# Side-chain swaps in a nanobody against the bacterial DNA polymerase beta subunit

The starting design is a nanobody that sits against the bacterial DNA polymerase beta subunit using all three CDR loops. CDR1 rests a tryptophan on a largely hydrophobic patch, CDR2 reaches a helix, and CDR3 runs from acidic residues around the target's strands to a second helical region.

Target sequence: MPARIQPDKQRLNDFCRRYHIRRLAVSGSIVRGDFRPESDVDVLIEFDPDHRPGMVGLQEIEEGLSGFYDGHRIDLLNPKYLNPRLRDRLLRDAEVVFAER

Starting nanobody: QVQLQESGGGLVQAGGSLRLTCALSERPPWMKALGWFRQPPGKEREFVASLRLRGGSTHYTDSVKGRFTISRDNAENTLYLQMNSLKTEDTAVYYCAATFTRRVRREEYYDYWGQGTQVTVSS

Predicted structure:
Amino acid sequence: MPARIQPDKQRLNDFCRRYHIRRLAVSGSIVRGDFRPESDVDVLIEFDPDHRPGMVGLQEIEEGLSGFYDGHRIDLLNPKYLNPRLRDRLLRDAEVVFAER
Amino acid sequence: QVQLQESGGGLVQAGGSLRLTCALSERPPWMKALGWFRQPPGKEREFVASLRLRGGSTHYTDSVKGRFTISRDNAENTLYLQMNSLKTEDTAVYYCAATFTRRVRREEYYDYWGQGTQVTVSS
């Protein structure tokens, strides 16, 4: 049986729109299939133009996404701040789970 | 974007102490942890210590536990490494670094680095 976590698509879409998320992708072990109970979920996030959440907003998003992924800890990553080598490695395995049309 | 600058290195006798300082130009909300690495002569750069900005948890490589303490001052955007009971094997160039990930022990996850400060421990 598949071990990959598959969030409810409609609920995830509603969450992303509420928090002004333009694009959301998951990467790392959850995509590769070596995901373990103690694994973090790497999440690459892009917000709508001009939306700049503060630290409280980012924490709320992390906690909400954790609920979609069986309570696993979320490593919420902004590709803009990652060095190119790490960014390219994470994007290679990334799976888009939400994108605004 | 964030710039880091180390200071406080120098020559010290074994058993002595030094405090390294790392000044940060800013503290972006996406920055998750700060760390110290060192490069001994002729060796690869290695992890020394890290500090998570949320929650304040610390991690140390085994060879420095009980001797080194990582800490910070939020008001001055400053990271410290207090090094006590120094040994000749602690001789290295010390670097501070910042990561935008939760992975704190491996240098490949650190995105911004200082220029380094030399620490030399004589017998």
């Amino acid at each position: 049986m598949p071990a990959r976590i598959q969030p409810d698509k409609q609920r995830l879409n509603d969450f992303c729109r509420r928090y002004h998320i333009r694009r959301l992708a998951v990467s790392g072990s959850i995509v590769r299939g070596d995901f373990r109970p103690e694994s973090d979920v790497d999440v690459l996030i892009e917000f709508d133009p001009d939306h700049r959440p503060g630290m409280v907003g980012l924490q709320e998003i992390e906690e909400g996404l954790s609920g979609f992924y069986d309570g696993h800890r979320i490593d919420l990553l902004n590709p803009k701040y990652l060095n190119p080598r790490l960014r390219d490695r994470l994007l290679r395995d990334a799976e888009v789970v939400f994108a605004e049309r | 974007q964030v710039q880091l600058q180390e200071s406080g290195g120098g020559l010290v006798q074994a058993g002595g102490s030094l405090r390294l300082t790392c000044a940060l130009s800013e503290r972006p909300p996406w920055m998750k942890a700060l760390g110290w690495f060192r490069q001994p002569p002729g060796k690869e750069r290695e992890f020394v210590a890290s500090l998570r900005l949320r929650g304040g948890s610390t991690h140390y490589t085994d060879s420095v536990k009980g001797r080194f303490t990582i800490s910070r001052d939020n008001a001055e955007n400053t990271l410290y490494l207090q090094m006590n009971s120094l040994k000749t094997e602690d001789t290295a160039v010390y670097y501070c670094a910042a990561t935008f990930t939760r992975r704190v022990r491996r240098e490949e996850y650190y995105d911004y680095w200082g220029q380094g400060t030399q620490v030399t421990v004589s017998s």

Every structure and effect on binding here is a computational prediction, not an experimental measurement. Numbering runs sequentially along each chain, without an antibody scheme. Each mutant is built on the working design, meaning the best nanobody so far, and compared with it.

## CDR1 and the target's acidic residues

P29→W replaces a CDR1 proline that only grazes the target's M55 and L58. The mutant ranks worse. The tryptophan lies against both residues and target G54, so the contacts don't explain the drop. Proline's rigidity may help shape the loop.

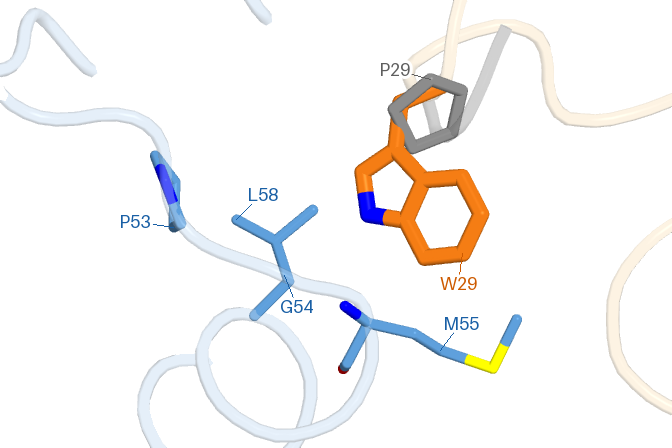
P29→W beside target G54, M55 and L58, with the old side chain gray, the new one orange and target residues blue. Throughout, dashed lines are the polar contacts of just the one model drawn; some don't hold up in repeat predictions, and the text doesn't count them.

K32→E reverses the charge of a CDR1 lysine that forms a salt bridge with target D75 and a hydrogen bond to the backbone of target L76. The predicted effect is strongly negative, and no reliable pose emerges. Glutamate probably repels D75, and it cannot donate that hydrogen bond.

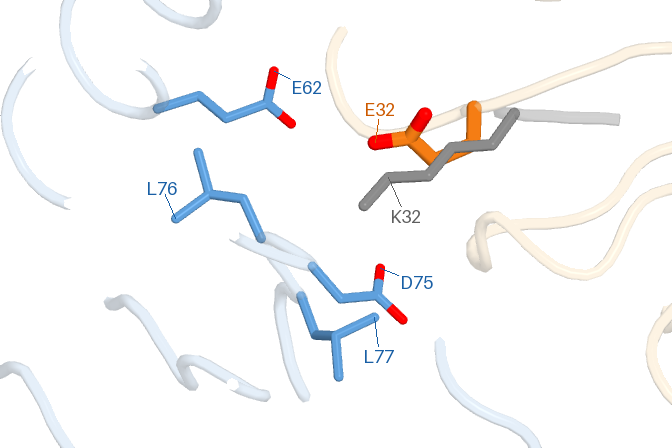
K32→E near target E62, D75, L76 and L77.

In CDR3, R102→E changes an arginine that pairs with target D40, lies against target R73 and D75, and hydrogen-bonds to D75 through its backbone. It ranks far worse. The complex cannot be modelled with confidence, plausibly because another acid is unwelcome between two aspartates.

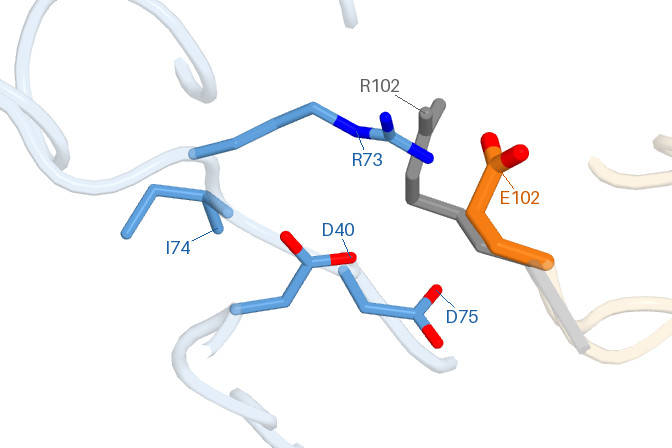
R102→E among target D40, R73 and D75.

K32→L puts a neutral side chain in place of the lysine that engages target D75 and L76. This underperforms badly in silico, with the nanobody's placement uncertain. Since leucine and glutamate both rank far worse, the likely problem is losing lysine's charge and hydrogen bond.

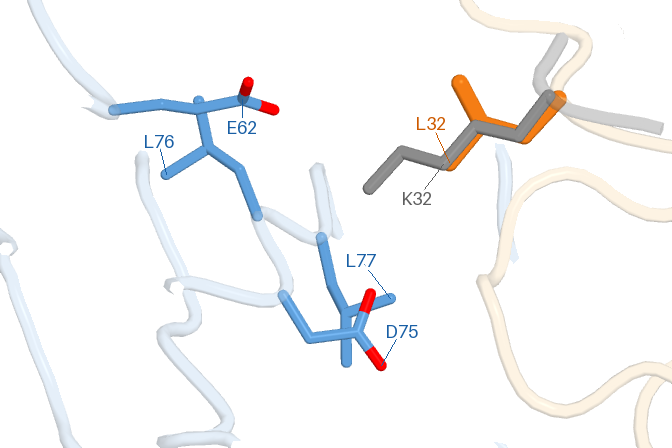
K32→L near target E62, D75, L76 and L77.

R54→H in CDR2 comes with R103→I in CDR3. The first arginine forms a salt bridge with target E62, the second with target D42 and D75. The pair is predicted to be very harmful. Histidine merely brushes target Q59, and isoleucine holds no lasting contact. The lost charge pairs probably matter, though the cost cannot be divided between the swaps.

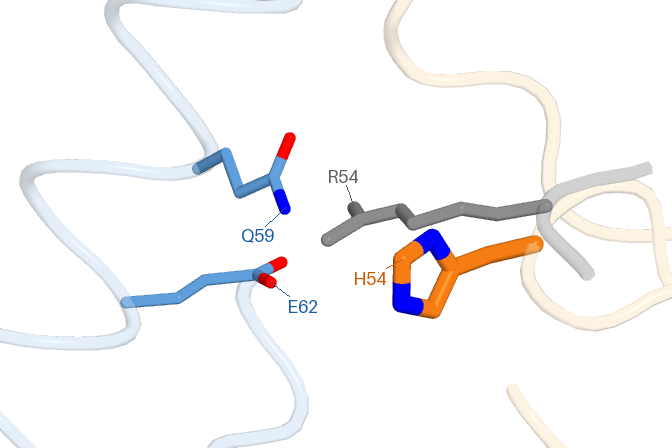
R54→H beside target Q59 and E62.

## CDR3 along the target's helical region

F100→P removes an aromatic ring that rests on target Y81. The result ranks worse. Proline touches target L82 and L86 instead, which apparently does not make up for the ring, and it may also strain the loop.

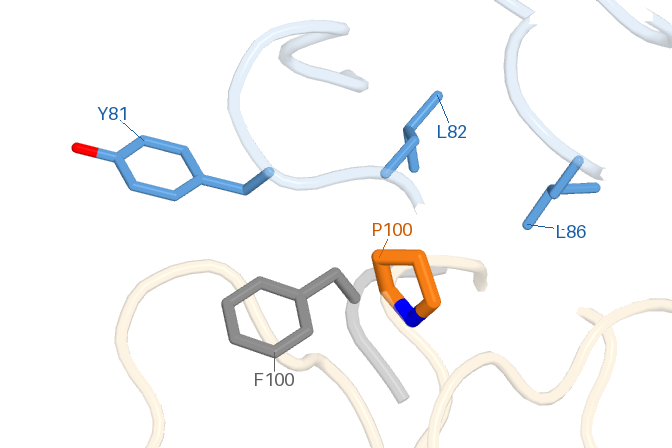
F100→P with target Y81, L82 and L86.

Y109→D trades a tyrosine lying against target L86 for a small acid. The predicted effect is positive, and this becomes the working design. The aspartate has no persistent partner, so direct contacts offer no explanation. Longer-range attraction to target R89 is one possibility.

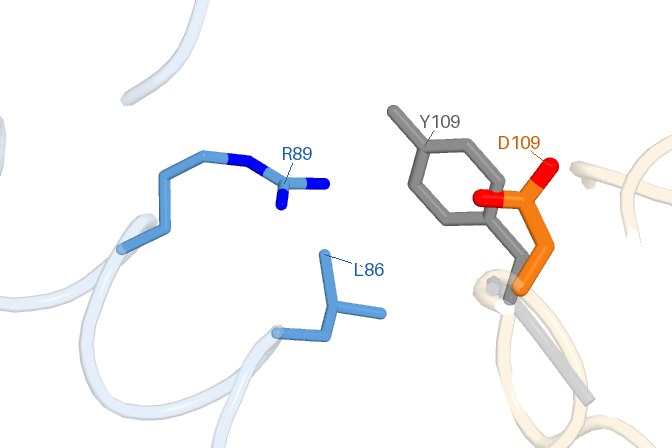
Y109→D near target L86 and R89.

## The target's strands and the neighboring helix

R102→L makes the arginine that touches target D40, R73 and D75 hydrophobic. The mutant ranks far worse. Leucine keeps the packing and the backbone hydrogen bond but gives up the D40 salt bridge. The binder's R52 also ends up near the like-charged target R73, and its P29 leaves target G54. Any of these changes might contribute in this background.

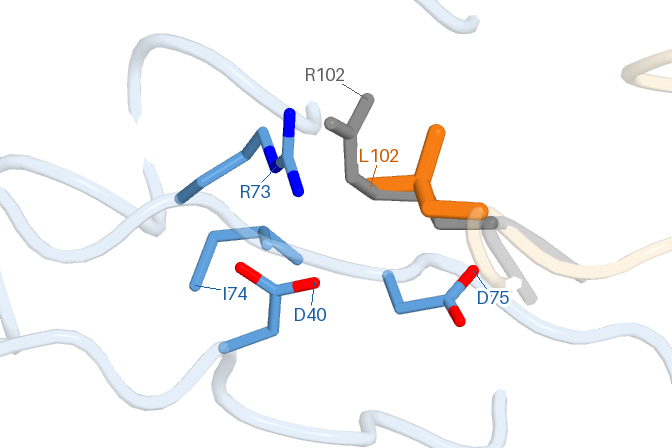
R102→L among target D40, R73 and D75.

W30→S and R102→W go in together. The original CDR1 tryptophan nestles among target I45, F47, L58, L76, L77, N78 and Y81, while the arginine pairs with target D40. This combination underperforms heavily in silico and yields no trustworthy pose. Emptying the hydrophobic patch is a plausible cause, but neither swap is isolated.

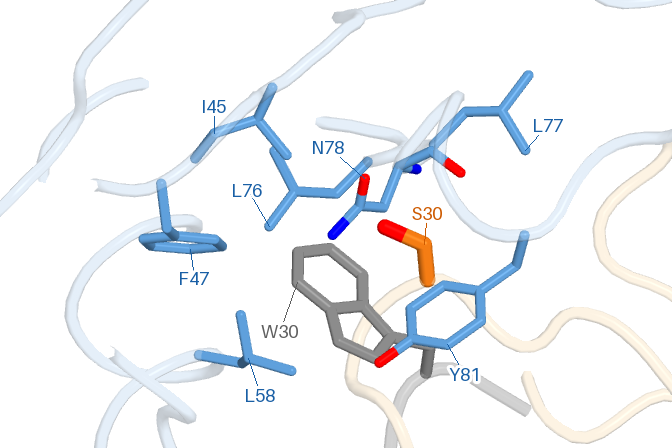
W30→S in the patch that includes target I45, F47, L58 and Y81.

P29→L replaces a proline that, in the working design, sits against target G54, M55 and L58. The swap is predicted to be harmful. Leucine touches the same residues, although the binder's R54 comes away from target Q59. As with tryptophan here, a change in loop shape may be responsible.

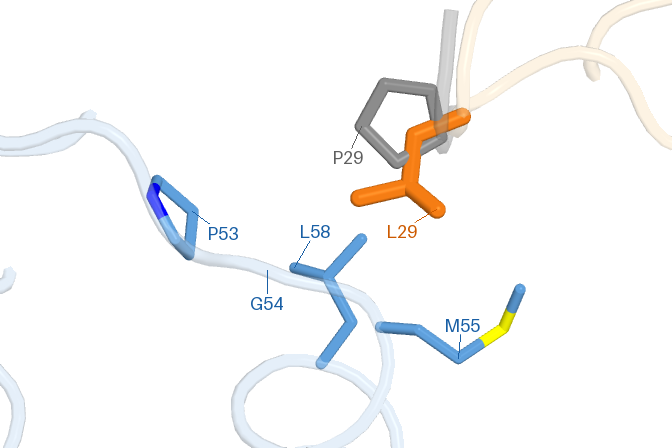
P29→L beside target G54, M55 and L58.

R54→N shortens the CDR2 side chain that lies along target Q59 and pairs with target E62. It ranks worse. Asparagine only skims Q59, and presumably lacks both the reach and the charge to engage E62.

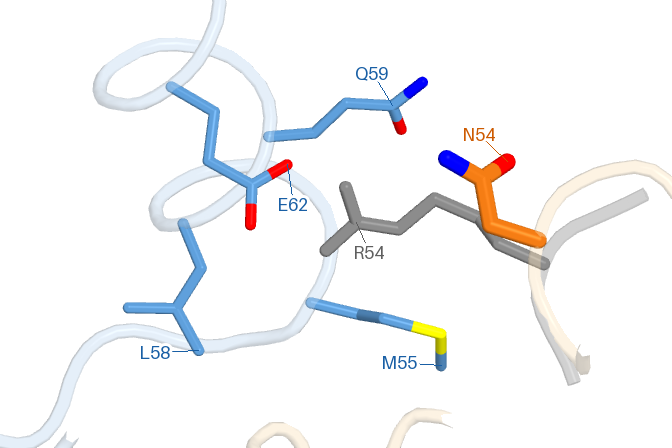
R54→N facing target M55, L58, Q59 and E62.

R102→G strips away the side chain that meets target D40, R73 and D75. The predicted effect is large and negative. Only the backbone hydrogen bond to D75 survives, and it seems insufficient without side-chain packing. Glycine may loosen the loop as well.

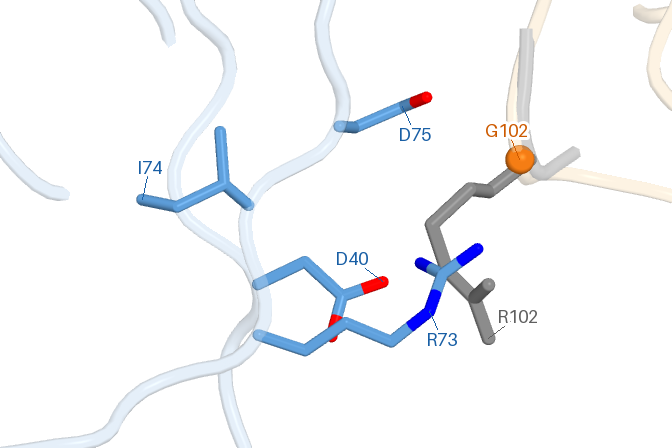
R102→G among target D40, R73 and D75.

## Around target Y81, N83 and R89

D111→S alters a CDR3 aspartate that touches target L82 and hydrogen-bonds to the side chain and backbone of target N83. The mutant outperforms the working design in silico and takes its place, keeping Y109→D. Serine bonds to the backbones of target Y81 and N83 and fits against L82 and N83. A small, neutral hydroxyl may suit this stretch of backbone better than a carboxylate.

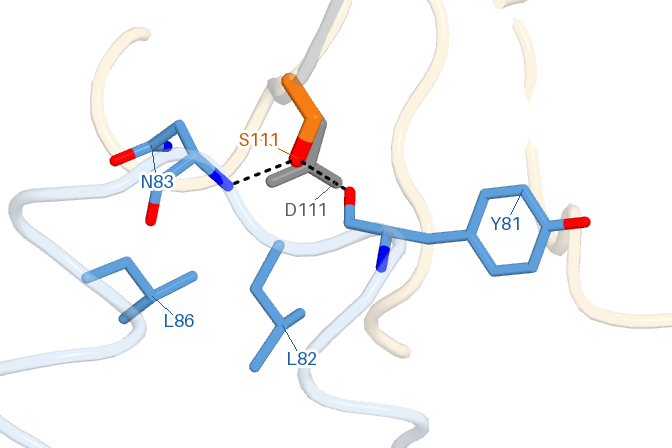
D111→S beside target Y81, L82 and N83.

P28→R exchanges a CDR1 proline that leans on target Y81. This one ranks worse. Arginine keeps that contact and adds a hydrogen bond to Y81, but the binder's E108 loses a backbone hydrogen bond to target N83, and its S111 stops packing against target L82 and N83. The local gain may be outweighed by the disturbance to CDR3.

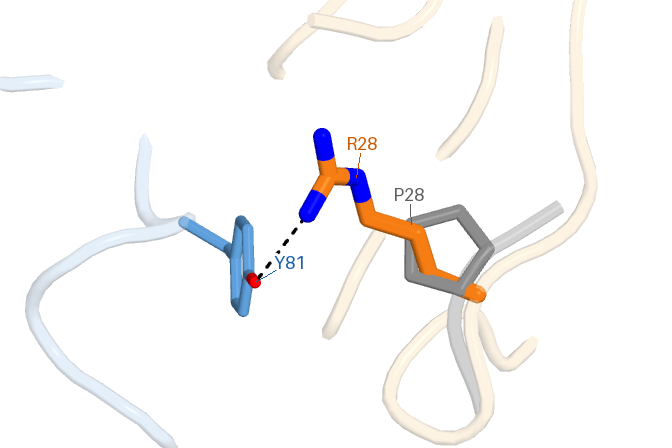
P28→R next to target Y81.

R106→Y and Y110→R change two CDR3 residues: an arginine close to the like-charged target R89, and a tyrosine whose backbone bonds to target N83. Together they are predicted to be harmful. The new tyrosine finds no stable partner, the new arginine scarcely reaches N83, and the binder's E108 and S111 lose contacts with N83 too. Loosening that area probably costs more than relieving the repulsion saves.

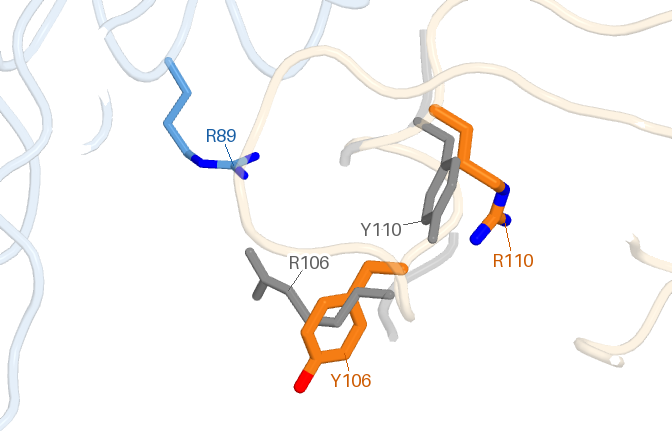
R106→Y and Y110→R with target R89.

## The hydrophobic patch and the start of CDR3

W30→T shrinks the tryptophan that spans the target's patch from I45 and F47 to Y81. It ranks far worse. Threonine reaches only target L58, and the binder's P29 loses touch with target M55. A small side chain apparently cannot fill this site.

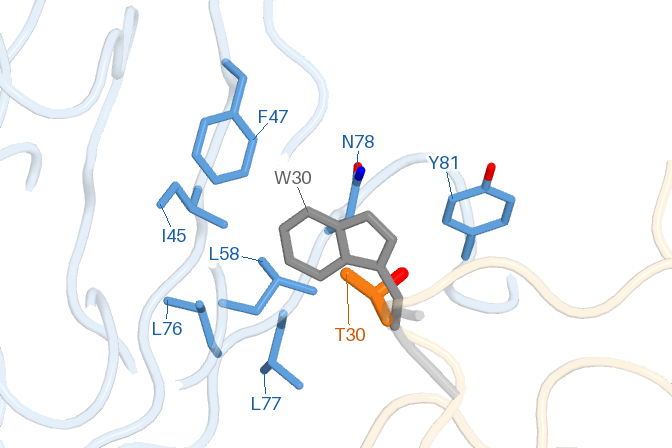
W30→T in the patch that includes target I45, F47, L58 and Y81.

T99→S is combined with R102→L. The threonine has no regular contact with the target, while the arginine still meets target D40, R73 and D75. The pair ranks better, and both swaps join the working design.

Serine stays clear of the target, and leucine again keeps the packing and backbone hydrogen bond, with binder R52 near target R73. The binder's T101 leaves target L77 to hydrogen-bond with D75 and touch L86. Binder R106 is no longer close to target R89, and binder P28 comes off target Y81.

Because R102→L alone ranks far worse in an earlier background, its effect appears to depend on context. Binder S99 may let the loop settle differently, but it is never tested alone, and D111→S is now present too.

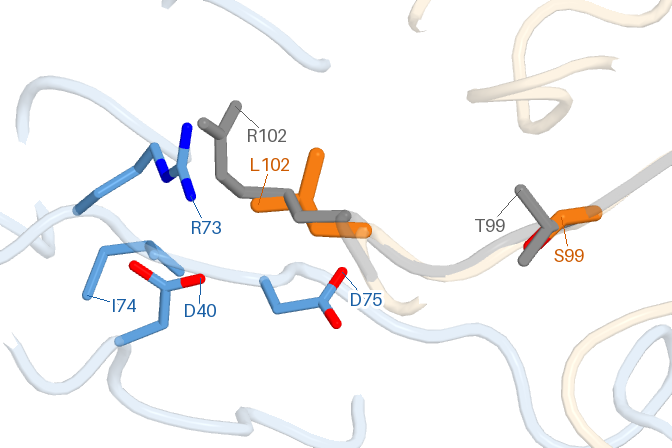
T99→S and R102→L with target D40, R73 and D75.

R52→Y and F100→I replace the CDR2 arginine near target R73 and the CDR3 ring on target Y81. The predicted effect is negative. Tyrosine makes no consistent contact, and isoleucine touches target Y81 and L82. Binder P29 shifts from target G54 to Y81, while binder T101 returns to target L77, giving up D75 and L86. That reversal may be the cost, though neither swap can be singled out.

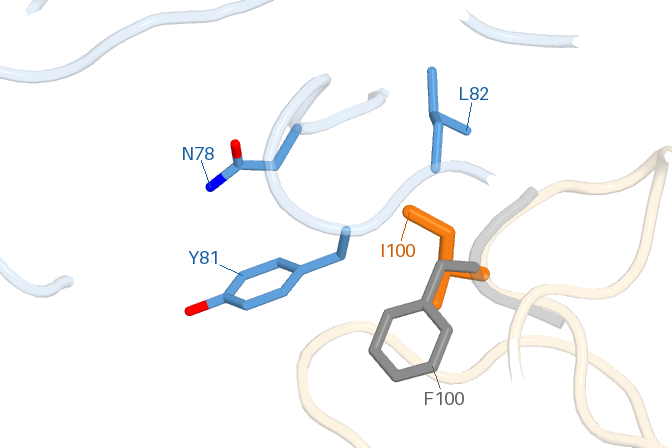
F100→I beside target N78, Y81 and L82.

W30→F is paired with Y112→R, changing the tryptophan in the hydrophobic patch and a CDR3 tyrosine that just brushes target Y81. The mutant ranks about the same, so the working design stays. Phenylalanine keeps all of tryptophan's partners except target L77, and arginine makes no lasting contact. Binder S111 gains packing against target L82 and N83 but loses its bond to the N83 backbone. A smaller aromatic ring seems adequate, at least in this pairing.

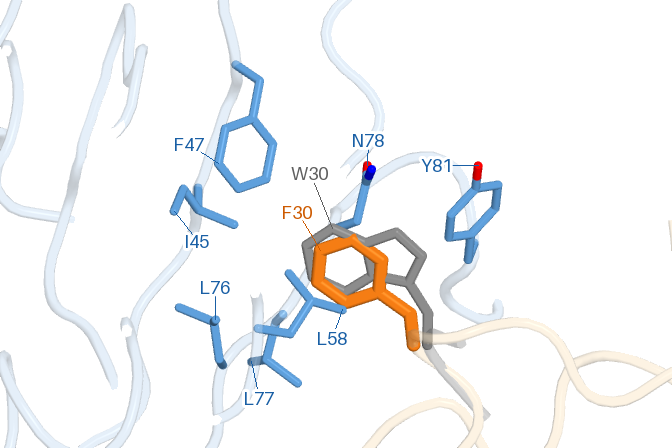
W30→F in the patch that includes target I45, F47, L58 and Y81.

## The whole interface

The best design overall carries T99→S, R102→L, Y109→D and D111→S. It ranks far better than the starting nanobody, and its interface is predicted with confidence.

Final nanobody: QVQLQESGGGLVQAGGSLRLTCALSERPPWMKALGWFRQPPGKEREFVASLRLRGGSTHYTDSVKGRFTISRDNAENTLYLQMNSLKTEDTAVYYCAASFTLRVRREEDYSYWGQGTQVTVSS

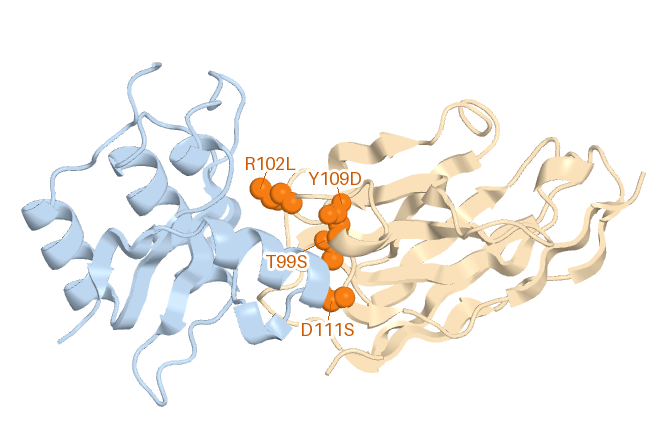
The final complex, with the target pale blue, the nanobody pale orange and the side chains that differ from the start as orange spheres.

The predictions favor a large aromatic side chain at binder position 30 to fill the patch around target I45, F47 and L58. They also favor long, positive side chains facing the target's acids: binder K32 for D75, R54 for E62 and probably R103 for D42 and D75. The binder's prolines at 28 and 29 and phenylalanine at 100 look worth keeping.

Elsewhere in CDR3, the models prefer serine at 111 against the target's backbone, and aspartate over tyrosine at 109. Position 102 seems to need a side chain that packs against target R73 and D75, with leucine favored only in the design that also has serines at 99 and 111.

The predictions argue against acids at binder positions 32 and 102, small residues at 30, glycine at 102, and swaps that add a local contact while loosening CDR3 around target N83.